# Fitting a nanobody to a Fic family protein

A binder must pay for every polar group it strips of water and find room for every side chain it buries. This site, on a Fic family protein from Bacteroidota, poses both difficulties, mixing nonpolar and polar residues across helices and an extended N-terminal segment. Every structure and outcome here is predicted, not measured.

Target: MVQQELAEPTLYSRVLKIVDEKARSRKEISTALNQLSISGQLNVTINSLLDHGLIEWTIPDVPHSPKQQYRITRKGQGFLDLLK

Starting nanobody: QVQLVESGGGSVQAGGSLRLSCVASGDIGGIFNMGWFRQAPGKEREGVAALNILLARAYYADSVKGRFTVSLDNAKNTVYLQMNSLKPEDTALYYCAASKDLETFSVEPSDFAYWGQGTQVTVSA

Predicted complex (target, then binder):
């Protein structure tokens, strides 16, 4: 038998929660994490969440748009709901 | 190409503590689960503790709950197992394992694709 417990927040869980509140740019996510600049680990985290369909671009036709933001998907929300 | 290297094993007396570390390297993007498994001589490998990194949720075998704590340092790509109140029955070869499977919510060995070489933990009475 295994028992579940909450662990300390991870970068993945923190990013999911940040974008669950509202769509955010990479810089806005970095600022919410109290980072002075966008870290390499944040980039890896965002790209991984994107690749697995947990977050998505708000402007999918223009990947490098200076206005690009990330929002949580229904799949991502489903994973956050497992915390309840 | 994920490489996992465990350290921190050793010998202690019952009631003692040890802290295991597992450093992940290589193509570590998309690792959503890391965990600790153990195998005593003549026994099957069993799950000890695992961390779902996406949800920040830890899973523990009943035999170790309250004594062991799994944690992660994202900046160092390192998962830890803090083992307190050790008992002789905790003696085993301890393995770090990882999964890129988004839906792994278990400590089942078959759900983990990447494995370290193991570190020995010996607890004397």
């Amino acid at each position: 038998m295994v028992q579940q417990e909450l662990a300390e927040p991870t970068l993945y869980s923190r990013v999911l929660k940040i974008v669950d509140e509202k769509a955010r740019s990479r810089k806005e996510i970095s600022t919410a994490l109290n980072q002075l600049s966008i870290s390499g680990q944040l980039n890896v985290t965002i790209n991984s969440l994107l690749d697995h369909g947990l977050i998505e671009w708000t402007i999918p036709d223009v990947p490098h748009s200076p206005k690009q933001q990330y929002r949580i998907t229904r799949k991502g929300q489903g994973f956050l709901d497992l915390l309840k | 190409q994920v490489q996992l290297v465990e350290s921190g094993g050793g010998s202690v007396q019952a009631g003692g503590s040890l802290r295991l570390s597992c450093v992940a390297s290589g193509d570590i993007g998309g690792i959503f689960n890391m965990g600790w498994f153990r195998q005593a001589p003549g026994k099957e490998r069993e799950g000890v503790a695992a961390l779902n990194i996406l949800l920040a949720r830890a899973y523990y075998a009943d035999s170790v709950k309250g004594r062991f704590t799994v944690s992660l340092d994202n900046a160092k790509n390192t998962v830890y197992l803090q083992m307190n109140s050790l008992k002789p029955e905790d003696t085993a070869l301890y393995y770090c394992a990882a999964s890129k499977d988004l839906e792994t919510f278990s400590v089942e060995p078959s759900d983990f694709a990447y494995w370290g070489q193991g570190t020995q933990v010996t607890v004397s009475a």

Numbering is sequential along each chain, not by antibody convention. Substitutions are always in the binder, and each step modifies the best design so far.

## Step 1

Problem: Binder Leu55 touches target Phe79, Leu82 and Leu83; Ala56 meets target Ala7 and Pro9; Tyr59 grazes target Gln3. Is L55N/A56Y/Y59H predicted to gain affinity?

Solution: No, predicted affinity falls, and no reliable pose emerges. Lost nonpolar packing or crowding at 56 may be responsible.

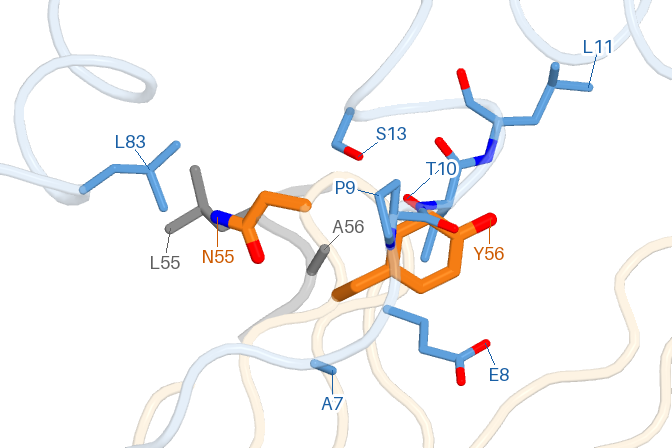
A56Y/L55N overlaid on the earlier pose near target Pro9 and Leu83, with old side chains gray, new ones orange and target residues blue. Only one of the repeated predictions is pictured each time, with dashes for its possible hydrogen bonds; the text counts only contacts that most of the models share.

## Step 2

Problem: Binder Phe32 touches target Tyr12 and His52, while binder Leu54 and Leu55 share target Phe79. How does binding compare following F32Y/L54N/L55K?

Solution: Modelled binding is worse, and the pose is uncertain. Polar replacements probably suit this oily patch poorly.

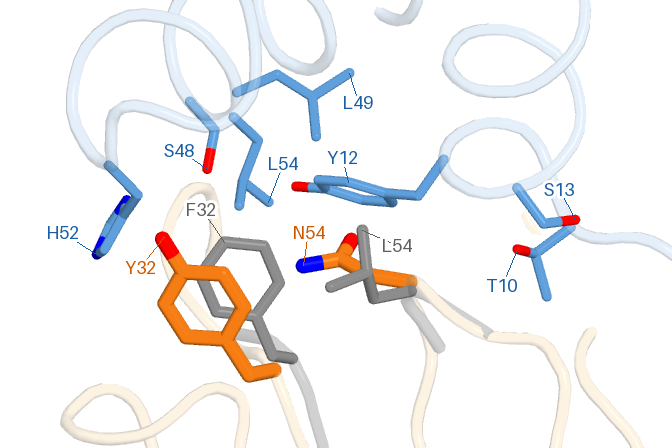
L54N/F32Y overlaid on the earlier pose near target Tyr12 and His52.

## Step 3

Problem: Gly29 in CDR1 only brushes target Val44. How does G29V affect the bound state?

Solution: Computed stability is essentially unaltered, so glycine stays. Valine reaches target Asn47 and Ser48, but binder Leu54 loses target Leu16, perhaps offsetting the gain.

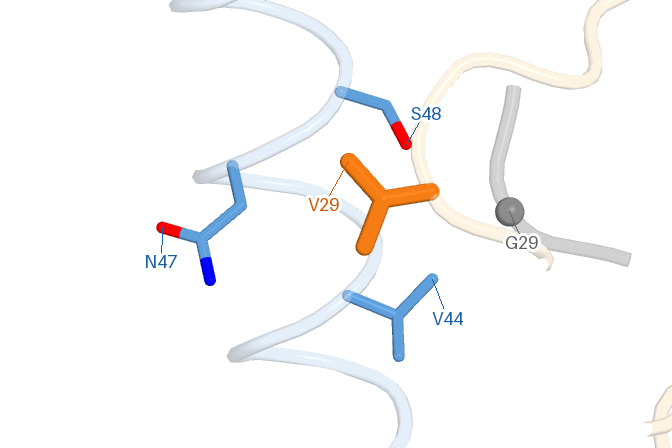
G29V beside target Val44, Asn47 and Ser48.

## Step 4

Problem: In CDR2, Ile53 rests on target Thr10 and Tyr12, and Ala56 pairs backbones with target Ala7. Does I53L/A56G compromise recognition?

Solution: No, predicted recognition improves, and both are kept. Leu53 still touches Tyr12, while Gly56 pairs with target Leu6 instead. Glycine's flexibility may ease that pairing, though neither substitution is isolated.

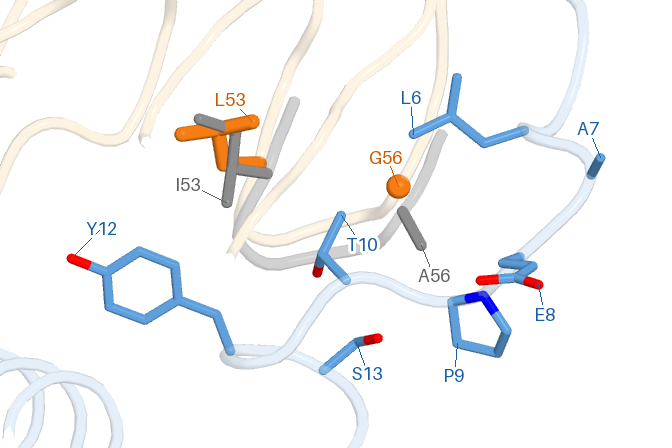
I53L/A56G near target Leu6, Thr10 and Tyr12.

## Step 5

Problem: Binder Gly29 skims target Val44 and Ser48, Ser106 lacks a steady partner, and Val107 touches target Met1. Classify G29V/S106G/V107I by expected affinity.

Solution: It is predicted to be affinity-enhancing, and all three carry forward. Val29 contacts target Val44, Asn47 and Ser48; Ile107 holds Met1, which Gly106 grazes. G29V alone was neutral, so its companions or the changed background probably matter.

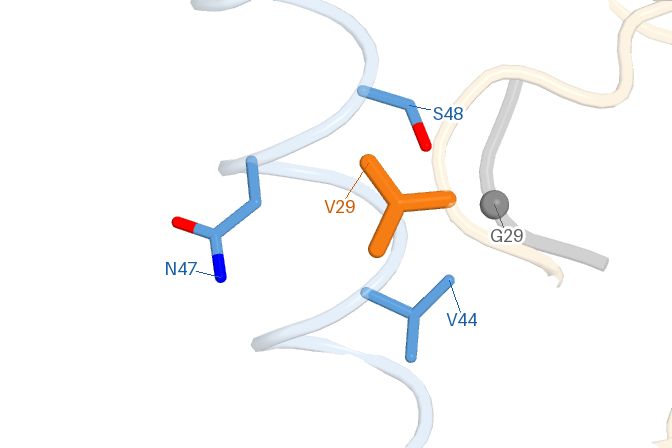
G29V with target Val44, Asn47 and Ser48.

## Step 6

Problem: Binder Leu54 lies against target Leu54 and Phe79, and Gly56 bonds to target Leu6. Does L54K/G56L retain, exceed or fall short of current binding?

Solution: Predicted binding falls far short, with no dependable pose. Burying a charge and crowding the loop are both plausible costs.

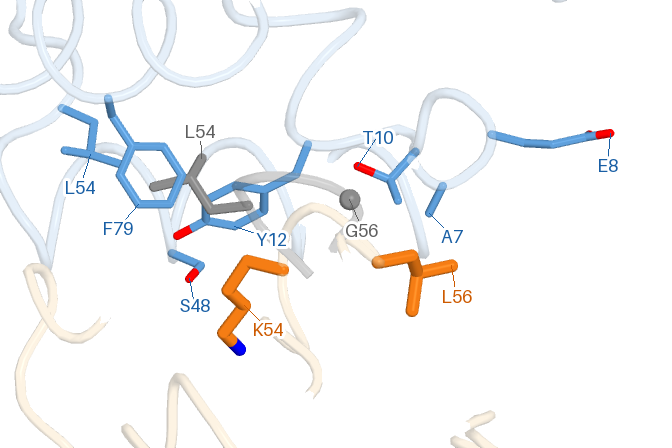
L54K/G56L near target Thr10, Leu54 and Phe79.

## Step 7

Problem: Leu102 in CDR3 touches target His52, Leu54 and Phe79. Is L102F a predicted gain-of-affinity substitution?

Solution: No, it reduces computed affinity. Phenylalanine trades target Leu54 for Lys75, suggesting that the larger ring fits less comfortably.

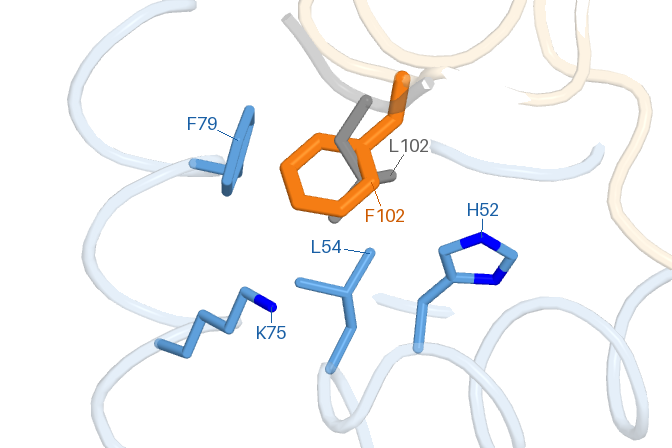
L102F among target His52, Leu54, Lys75 and Phe79.

## Step 8

Problem: Binder Phe32 and Leu102 share target His52, and Ile107 touches target Met1. Following F32I/L102S/I107N, how does the binder compare?

Solution: It is predicted to bind far worse and cannot be placed reliably. Trimming or polarising three nonpolar contacts together may remove too much packing.

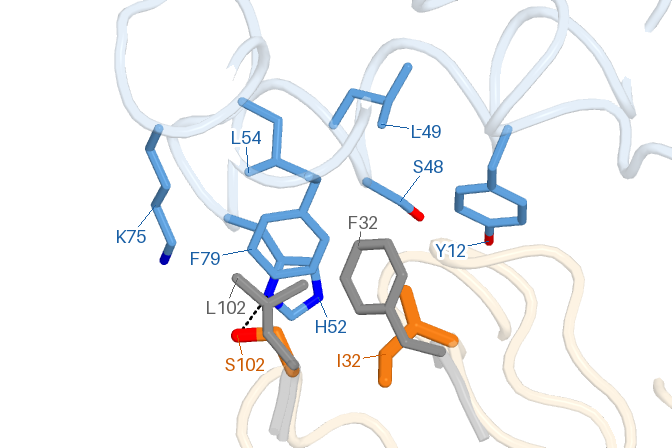
F32I/L102S near target Tyr12, His52 and Phe79.

## Step 9

Problem: Binder Gly56 and Ala58 pair backbones with target Leu6 and Gln4. Characterise the impact of G56S/A58Y on the bound state.

Solution: The modelled complex is destabilised. Ser56 adds hydrogen bonds to target Thr10 and Ser13, but the pairing slips to Ala7 and Glu5, and binder Arg57 loses its salt bridge to Glu5. The shift probably outweighs the additions.

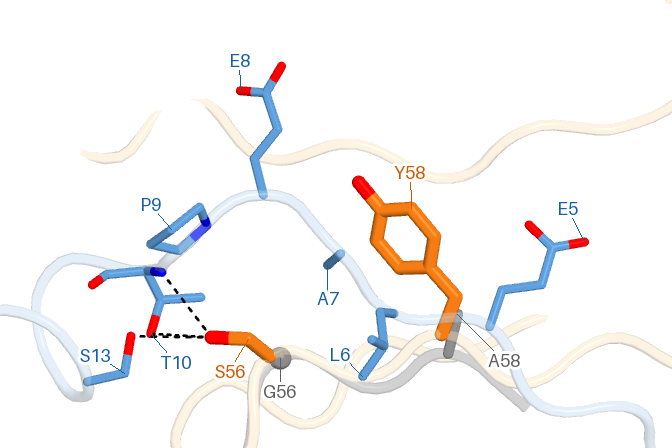
G56S/A58Y along target Glu5, Ala7, Thr10 and Ser13.

## Step 10

Problem: Binder Leu53 touches target Tyr12 and bonds through its backbone to target Thr10. Does L53S compromise recognition?

Solution: Yes, predicted recognition suffers. Serine keeps both interactions, so the contacts leave this unexplained.

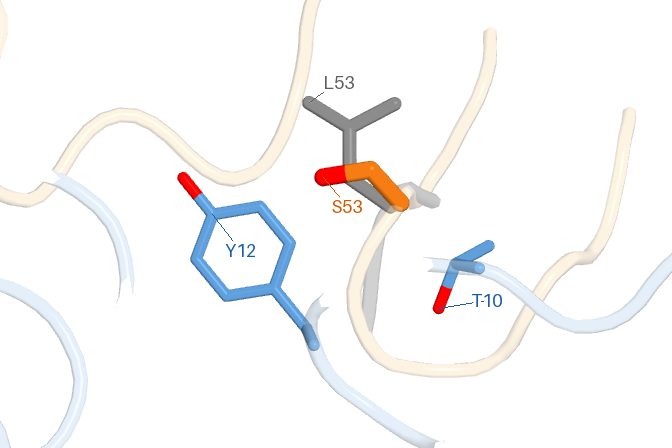
L53S beside target Thr10 and Tyr12.

## Step 11

Problem: Binder Ile31 and Gly56 make backbone hydrogen bonds to target Tyr12 and Leu6, while Glu103 grazes target Phe79. Classify I31V/G56Q/E103I.

Solution: It is computed to be affinity-reducing. Both bonds survive, and Ile103 finds no lasting partner. Gln56 adds contacts including target Leu83, but may displace its neighbours: binder Leu55 loses Leu83 and Arg57 loses its salt bridge.

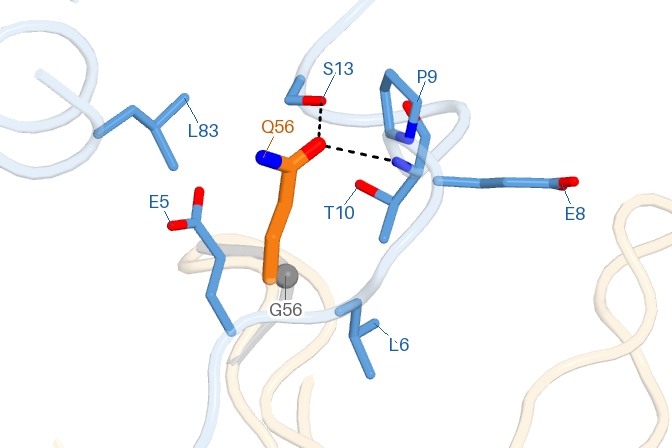
G56Q near target Leu6, Ser13 and Leu83.

## Step 12

Problem: Binder Leu54 touches target Leu54 and Phe79, while Tyr59 and Ile107 share target Met1. Determine how L54Q/Y59M/I107S measures up to the best design so far.

Solution: Expected binding falls far short, without a trustworthy pose. Polar groups at 54 and 107 plausibly weaken separate hydrophobic contacts.

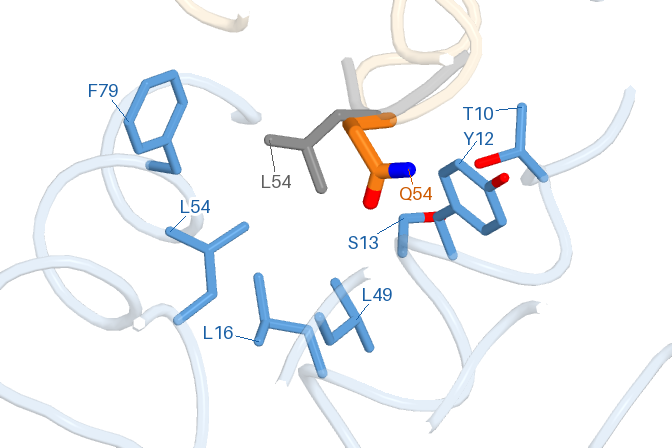
L54Q overlaid on the earlier pose near target Leu16, Leu54 and Phe79.

## Step 13

Problem: Binder Leu102 still meets target His52, Leu54 and Phe79. Does L102P raise predicted affinity?

Solution: No, predicted affinity is about unchanged, and leucine stays. Proline loses target Leu54 while binder Glu103 settles against Phe79, suggesting that leucine's full reach is dispensable.

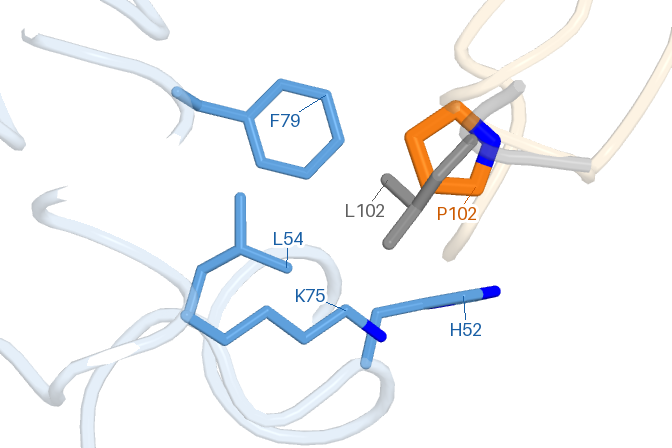
L102P near target His52, Leu54 and Phe79.

## Step 14

Problem: Asn52 in CDR2 makes no persistent target contact. How does binding compare following N52H?

Solution: Modelled binding is better, and N52H is kept. Histidine also lacks steady contact, so it may act by reshaping the loop: binder Leu54 leaves target Leu54, touches target Ser13 and gains a backbone hydrogen bond to target Thr10.

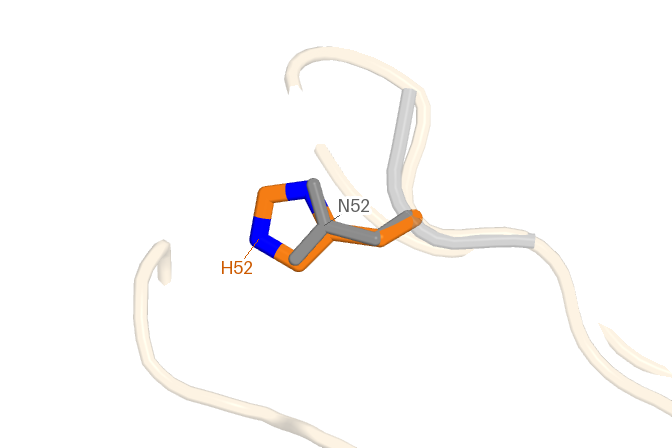
N52H, with no target residue close enough to draw.

## Step 15

Problem: Binder Gly56 pairs with target Leu6, and Ile107 rests against target Met1. What does G56E/I107E do to the bound state?

Solution: The predicted complex is greatly destabilised. Both contacts persist and Glu56 adds others, including target Thr10 and Ser13, but binder Leu54 loses those two. Stripping water from the carboxylates is probably costly too.

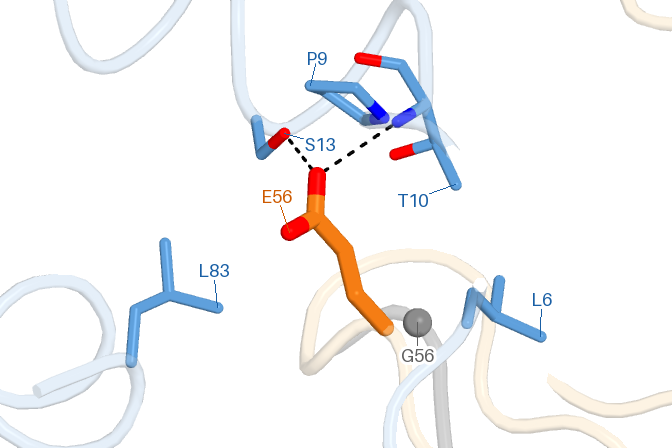
G56E among target Leu6, Thr10, Ser13 and Leu83.

## Step 16

Problem: Binder Leu102 spans target His52, Leu54 and Phe79. Does L102S compromise recognition?

Solution: No, computed recognition improves, and serine is adopted. It touches only Phe79, while binder Phe32 gains target Leu49. A smaller residue may let Phe32 settle closer. The loss in step 8 therefore probably involved the accompanying substitutions or the earlier background.

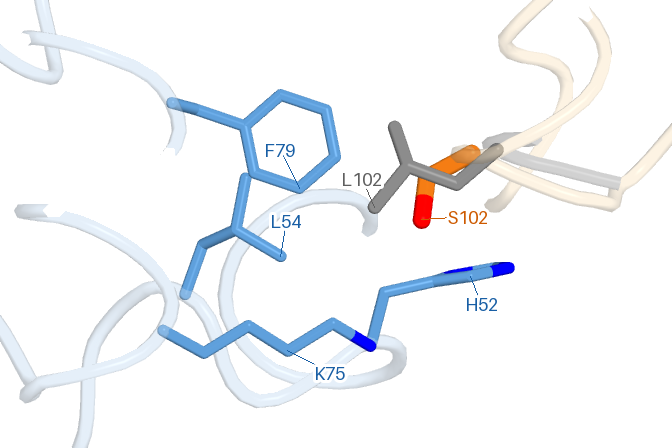
L102S near target His52, Leu54 and Phe79.

## Step 17

Problem: Binder Phe32 contacts target Tyr12, Ser48, Leu49 and His52. Classify F32M.

Solution: It is predicted to be neutral, so phenylalanine stays. Methionine keeps Tyr12 and His52, and a new backbone hydrogen bond from binder Gly30 to target His52 may compensate for the rest.

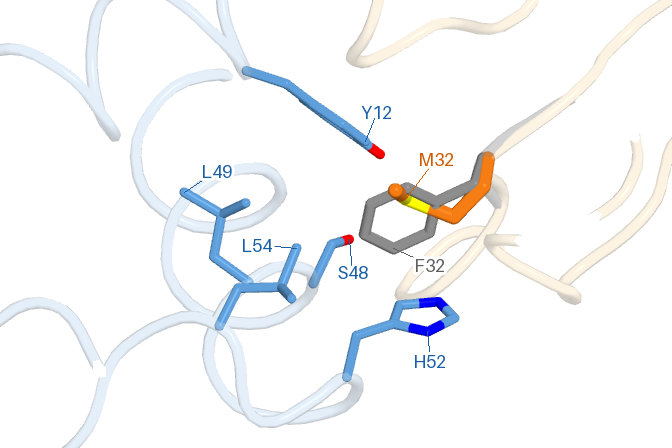
F32M among target Tyr12, Ser48, Leu49 and His52.

## Step 18

Problem: Binder Ile31 bonds to target Tyr12, Leu51 touches target Leu6, and Ser102 touches target Phe79. Does I31F/L51F/S102M retain, exceed or fall short of current binding?

Solution: Modelled binding falls far short. Phe51 keeps Leu6 and Met102 gains contacts, but Phe31 loses the hydrogen bond, and CDR1 gives up interactions with target Asn47, Ser48 and Leu49. Added bulk may lever that loop away.

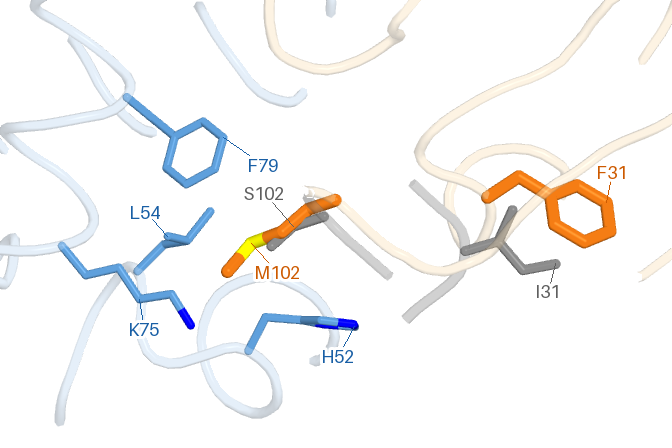
S102M/I31F with target His52, Lys75 and Phe79.

## What this target wants

The overall best design comes from step 16. It carries G29V/N52H/I53L/A56G/L102S/S106G/V107I and is predicted to bind far better than the start, with a confidently modelled interface.

Final nanobody: QVQLVESGGGSVQAGGSLRLSCVASGDIVGIFNMGWFRQAPGKEREGVAALHLLLGRAYYADSVKGRFTVSLDNAKNTVYLQMNSLKPEDTALYYCAASKDSETFGIEPSDFAYWGQGTQVTVSA

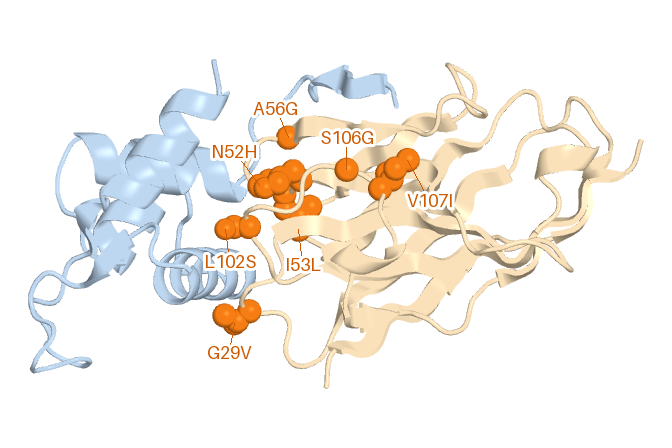
The final complex, with the target pale blue, the binder pale orange and side chains changed from the start as orange spheres.

The predictions favor nonpolar side chains against the target's helices: phenylalanine or methionine at binder 32 for target Tyr12 and His52, and leucines at binder 54 and 55 for target Leu16, Phe79, Leu82 and Leu83. Binder Val29 and Ile107 extend the packing to target Val44 and Met1.

They also favor backbone pairing of binder 56, 58 and 60 with target Leu6, Gln4 and Val2, with glycine at 56 and a salt bridge from Arg57 to target Glu5. Elsewhere in the binder, histidine is preferred to asparagine at 52, leucine to serine at 53, and serine to bulkier residues at 102.

They disfavor polar or charged residues at binder 54, 55 and 107, and larger ones at 56, although that evidence comes from combined substitutions. Extra contacts tend not to help when they cost neighbouring residues theirs.